Mutating a nanobody against a Fusibacter protein

The target was a putative Se/S carrier protein-like domain-containing protein from Fusibacter, or possibly one domain of it.

Target sequence: MLIAFESTHKAIRTERLLLDQMDIDMIPTPREIGASCGLSITFQIADLEIVKRCLLEEDKTGISLYQYNKEDEVKAIQKSWED

Starting nanobody (VHH), 126 residues: QVQLQESGGGLVQAGGSLRLSCAASGSTSNIFRMGWYRQAPGKEREFVAGIGIAGKTRYADSVKGRFTISRDNAKNTVYLQMNSLKPEDTAVYYCAVGLWPSVYYPIGTVEGYDYWGQGTQVTVSS

Computed backbone of the complex, before any changes:
Amino acid sequence: MLIAFESTHKAIRTERLLLDQMDIDMIPTPREIGASCGLSITFQIADLEIVKRCLLEEDKTGISLYQYNKEDEVKAIQKSWED
Amino acid sequence: QVQLQESGGGLVQAGGSLRLSCAASGSTSNIFRMGWYRQAPGKEREFVAGIGIAGKTRYADSVKGRFTISRDNAKNTVYLQMNSLKPEDTAVYYCAVGLWPSVYYPIGTVEGYDYWGQGTQVTVSS
């Protein structure tokens, strides 16, 4: 799973919220996603519900969630936060 | 509205082992962090180990490799397995929980914890 950000501030804030809870990586945003901020966070799909809990009270404007397979970068699929 | 009950403290010889437990009760639906702190007489309370809701762990350098933190989310219980105990590990050990993720306070920061136990004494004799 991947989170893309439109601002560096939101990327850093989200990293701080997740870093103590789960294993995450900050990576360059994959080319096919095209976000205005070049930073993304990857995490394990098993942690998705915990990520949603961590971000429950956050403003999700400019924060996008993707199903992302690193082996198949062509198939990044945007997901809703509310599912 | 969370109550914490530590158990498992006691007297042990150097090189020995103890397992601490802390059960949380009350409003426990979202315990984002659980941790262990300790305080020796005349010293400040210090971080020992912490664990996030998804199981990520952090340890003080002085206990890394000897202590293992774990949690059982179904029982809202945190454990501290203490191996290779030294006289300098002698302290009151406090369980702590935080109900919210924090932007401002890393897991090793006292301000990131909302509720504290009464403490359990660990004494390591030489």

The site was largely helical, taking in target R13, R16, L17, L19, D20, Q21, D47, I50, R53 and C54, along with loop residues M22 and D23. Numbering runs sequentially along each chain rather than following an antibody scheme. All structures and binding outcomes here were predicted by computer, not measured.

In the starting model, the binder's F32 lay against target Q21, R53 and C54, and its R33 formed a salt bridge with target D20. CDR2 hydrogen-bonded to target L19 and Q21, while CDR3 covered target R13, R16 and L17. Each mutant was made from and compared with the incumbent, the best design so far.

1. F32N with P106N gave weaker predicted binding, and the starting design stayed. The CDR1 phenylalanine had packed against target Q21, R53 and C54, whereas the CDR3 proline only grazed target D20. The mutant could not be placed reliably. Trading an aromatic ring for a small polar amide was the likelier cause, though neither mutation was tested alone.

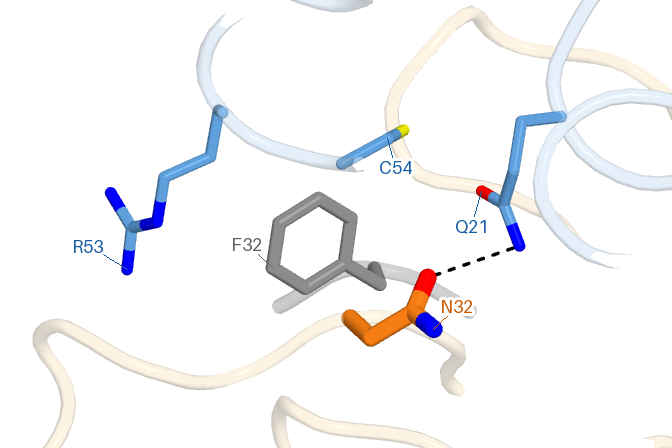
F32N beside target Q21, R53 and C54, with the old side chain gray, the new one orange and target residues blue. These views use one predicted model apiece and draw its polar contacts as dashes; the description keeps to bonds found in a majority of the models.

2. W100K with V103P, both in CDR3, improved the modelled interface and became the incumbent. Lysine, like tryptophan, only brushed target E57. Proline kept valine's packing against target R13 and L17 but not R16, and binder Y104 gained a hydrogen bond to target R13. Proline may have stiffened the loop usefully, but the gain could have come from either mutation.

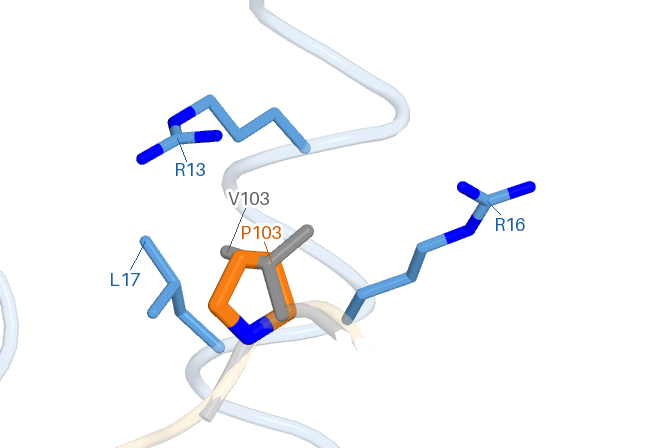
V103P with target R13, R16 and L17.

3. I53L was predicted to stabilize the complex and was kept. This CDR2 residue retained its backbone hydrogen bond to target Q21, while its packing shifted from Q21 to target I50. Leucine branches farther from the backbone than isoleucine, which probably helped it reach this more hydrophobic partner.

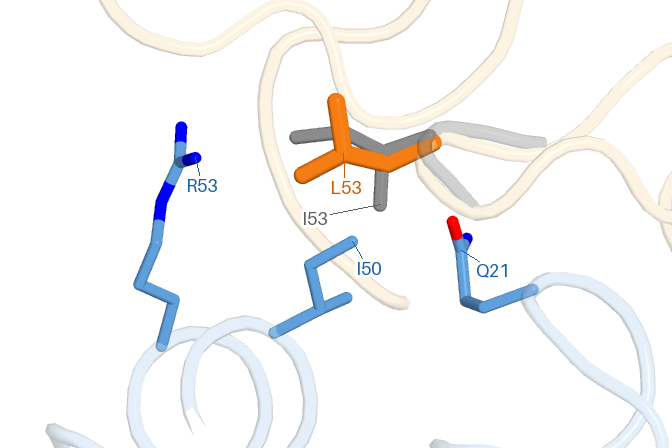
I53L with target Q21, I50 and R53.

4. With G52S and K56Y, computed binding went down sharply, and the pair was discarded. In CDR2, the glycine had sat just within reach of target D20 and Q21. The lysine had hydrogen-bonded to the backbone of target L19 and rested on D20 and M22. No dependable binding mode emerged, perhaps because serine crowded the loop or a rigid ring could not replace the flexible lysine.

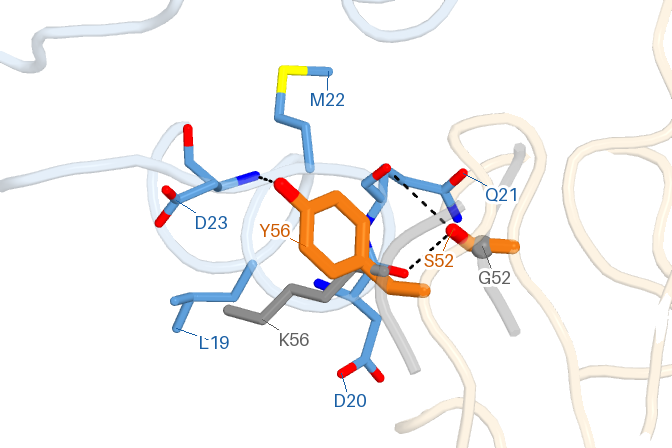
K56Y and G52S with target L19, D20, Q21, M22 and D23.

5. P101L, G108Q and T109S in CDR3 strengthened predicted binding, and all were carried forward. Leucine kept proline's contacts with target L17 and C54 and added Q21, while the other two positions made no lasting contact before or after. Binder P103 gained packing against target R16, although binder F32 stopped packing against target Q21 and binder Y104 lost its hydrogen bond to target R13. Fuller coverage by leucine was a plausible explanation, but it was not isolated.

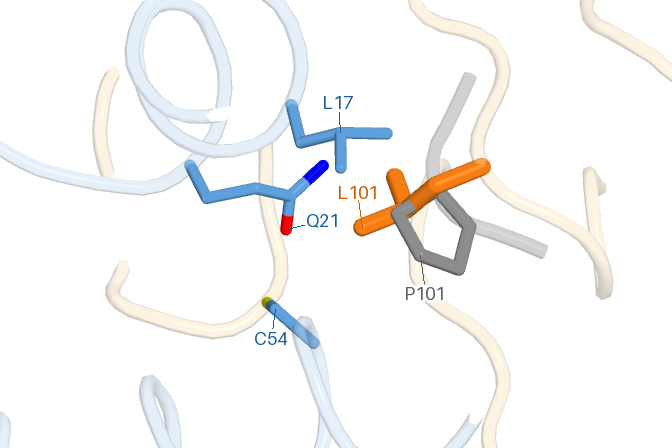
P101L with target L17, Q21 and C54.

6. V110E left computed binding essentially unchanged, so the incumbent stood. Neither side chain at this CDR3 position engaged the target consistently, which may explain why a charge was tolerated. Binder K56 gained a backbone-to-backbone hydrogen bond with target Q21, without evident benefit.

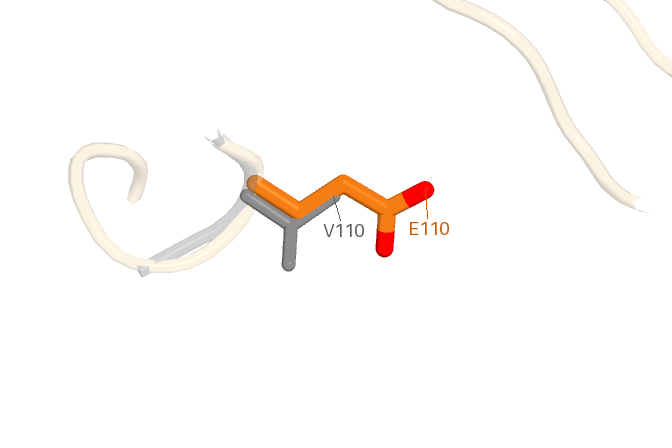
V110E, with no target residue near enough to draw.

7. With F32M and S102T, the modelled interface deteriorated, and neither was kept. Phenylalanine had packed against target R53 and C54 and made a backbone hydrogen bond to Q21. Methionine retained only C54, although binder L53 picked up target R53. In CDR3, threonine skimmed target R16 and L17 as serine had, so the missing ring was the more probable cause.

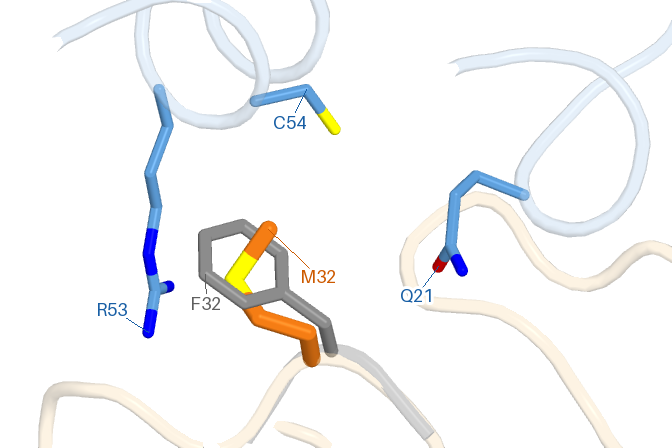
F32M with target Q21, R53 and C54.

8. F32L with G55E was predicted to destabilize the complex and was dropped. Leucine held on to target R53 but lost C54 and the hydrogen bond to Q21, while CDR2 position 55 stayed at the fringe of Q21. Binder L53 again gained target R53, and binder P103 lost target L17. Hydrophobicity alone seemed insufficient at position 32, though the glutamate may also have contributed.

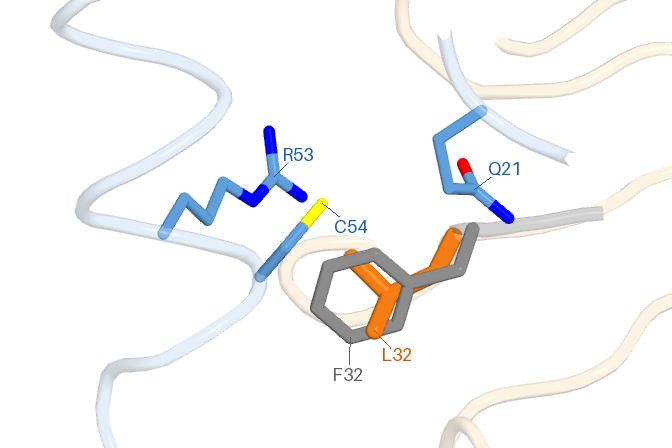
F32L with target Q21, R53 and C54.

9. With R33L and G112A, computed binding went up, giving a new incumbent. The CDR1 arginine no longer made its original salt bridge and only grazed target D20 and Q21, as did leucine. CDR3 position 112 had no persistent contact in either form. The contacts did not explain this gain.

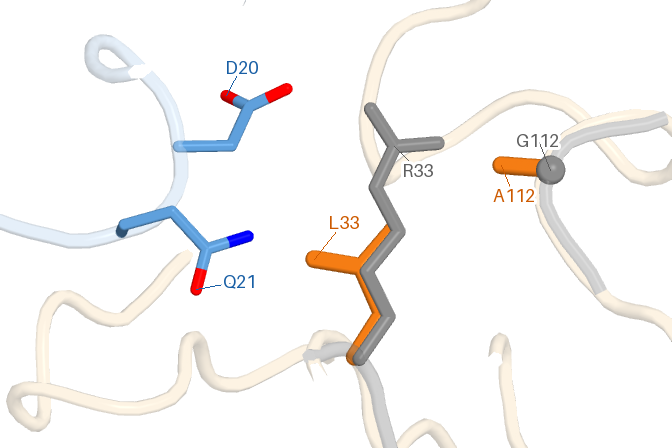
R33L and G112A with target D20 and Q21.

10. Y104F made no appreciable difference to predicted binding and was not adopted. The CDR3 tyrosine had only brushed target R13, and phenylalanine made no consistent contact. With its earlier hydrogen bond already gone, the hydroxyl apparently contributed little.

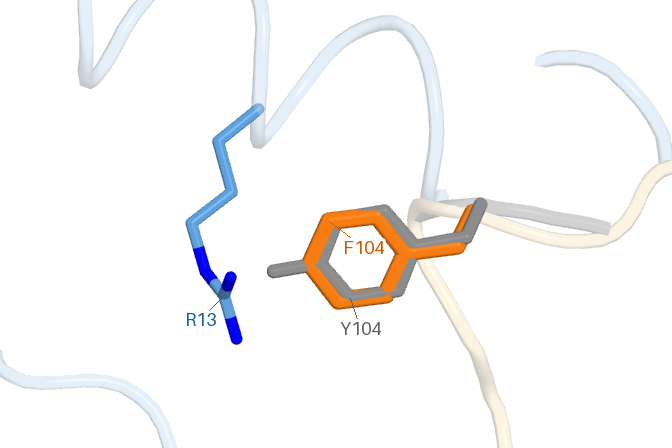
Y104F with target R13.

11. L33F, G52L and A54H made predicted binding far weaker and were rejected. Positions 33 and 52 had lightly touched target D20 and Q21. The CDR2 alanine had nestled against target M22 and I50, its backbone hydrogen-bonded to that of Q21. The mutant had no trustworthy placement. Every mutation added bulk near Q21, suggesting crowding without identifying a single culprit.

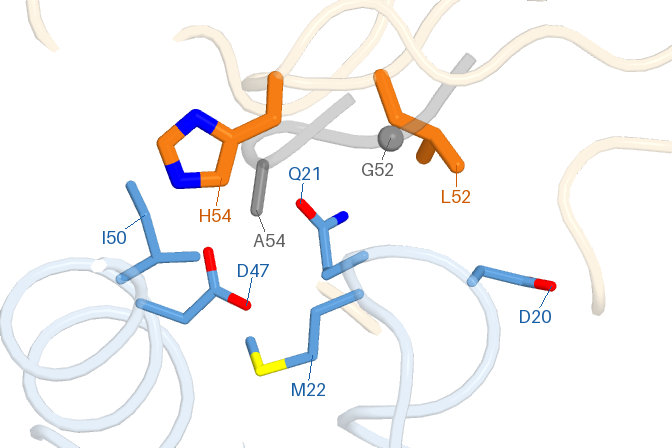
A54H and G52L with target D20, Q21, M22, D47 and I50.

12. With N30D and G55S, computed binding held level, and the incumbent remained. In CDR1, asparagine's hydrogen bond to target R53 became a salt bridge, but binder S29 lost its backbone hydrogen bond to that arginine. Position 55 still only skimmed target Q21, against which binder K56 now packed. The gains and the loss may have cancelled.

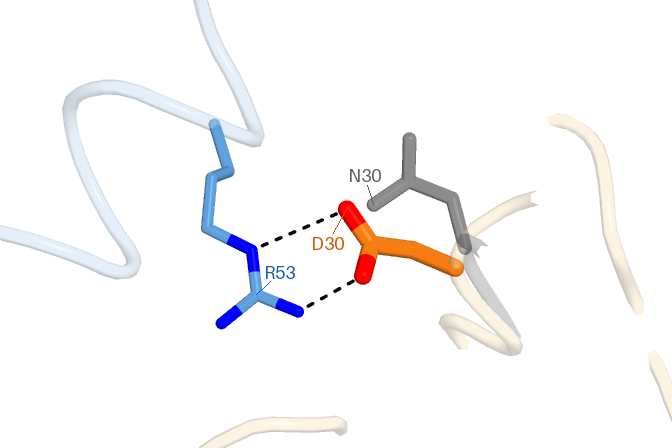
N30D with target R53.

13. G52Y with P103V was predicted to destabilize the complex greatly and was set aside. The proline had covered target R13, R16 and L17, and the glycine had bordered D20 and Q21. No reliable complex was obtained for comparison. Valine had been accommodated in the starting design, whereas every mutant replacing G52 fared very badly, so suspicion fell mainly on the tyrosine.

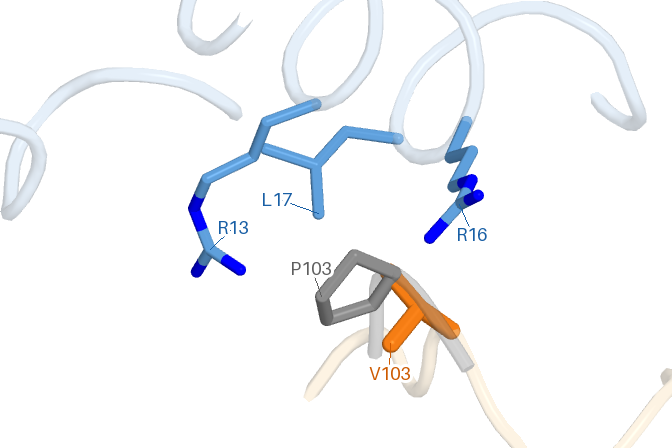
P103V with target R13, R16 and L17.

14. With F32I and P103L, the modelled interface deteriorated severely, and the incumbent stayed. Isoleucine merely grazed target Q21 and R53, losing phenylalanine's packing there and at C54, along with the hydrogen bond to Q21. Leucine preserved proline's contacts with target R13, R16 and L17. Binder L53 gained target R53, and binder R58 formed a salt bridge with target D20, but these did not compensate. A poor fit of the β-branched isoleucine seemed the likeliest cause.

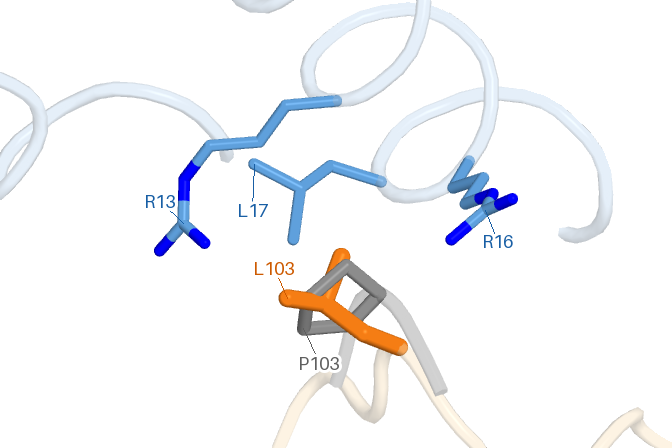
P103L with target R13, R16 and L17.

15. G55S with P103I left predicted binding about the same and was not retained. Isoleucine covered target R13, R16 and L17 as proline had, and position 55 remained marginal to Q21, suggesting some tolerance at both positions. Binder F32 lost its hydrogen bond to target Q21 and its packing against R53, and the contacts did not show why this cost so little.

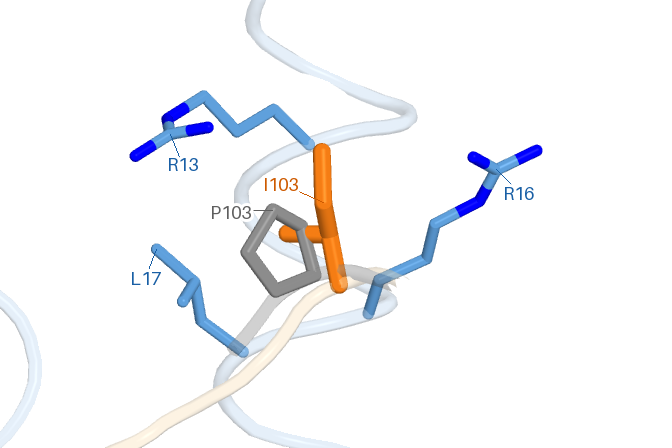
P103I with target R13, R16 and L17.

16. N30V with L101V had little net effect on the modelled interface, leaving the incumbent in place. Binder V101 kept leucine's contacts with target L17, Q21 and C54. Binder positions 29 and 30 lost their hydrogen bonds to target R53, and binder P103 lost target R16. Binder K56 may have offset this by packing against target Q21 and forming a salt bridge with D23.

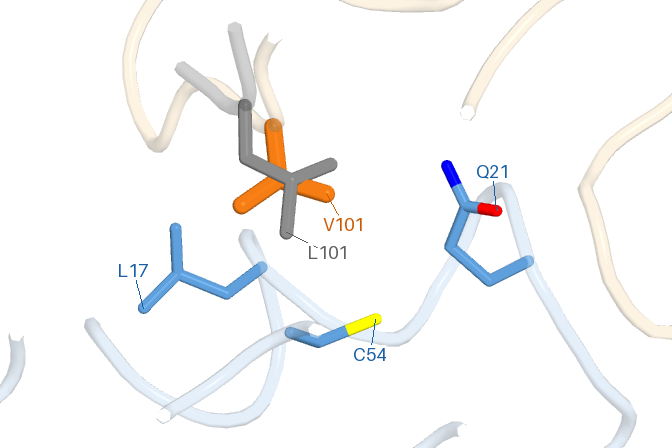
L101V with target L17, Q21 and C54.

The best design was mutant 9, carrying R33L, I53L, W100K, P101L, V103P, G108Q, T109S and G112A. Its predicted binding was far stronger than that of the starting nanobody, and its interface was modelled with confidence.

Final sequence: QVQLQESGGGLVQAGGSLRLSCAASGSTSNIFLMGWYRQAPGKEREFVAGIGLAGKTRYADSVKGRFTISRDNAKNTVYLQMNSLKPEDTAVYYCAVGLKLSPYYPIQSVEAYDYWGQGTQVTVSS

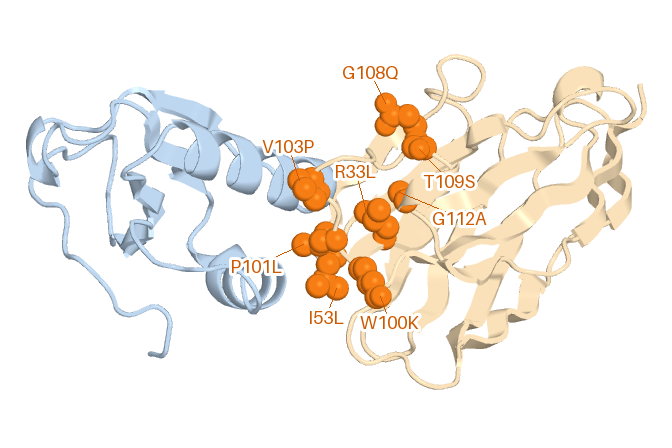
The final complex, with the target pale blue, the binder pale orange and side chains that differ from the start as orange spheres.

The predictions favored a binder that surrounded target Q21 with backbone hydrogen bonds, from positions 32, 53 and 54, and with well-fitted nonpolar side chains. That meant phenylalanine at 32 against target Q21, R53 and C54, leucine at 53 against target I50, and a small alanine at 54 beside target M22 and I50. Binder K56 added a hydrogen bond to the backbone of target L19, and the backbone of binder I107 bonded to target D20.

In CDR3, the models favored aliphatic residues over target L17: leucine or valine at 101, and proline or isoleucine at 103. Hydrogen bonds from binder S29 and N30 to target R53 appeared more negotiable, and new salt bridges brought no clear advantage. The predictions argued against replacing F32 or G52, and against rings at 54 or 56, with the caution that each of these changes was seen only alongside other mutations.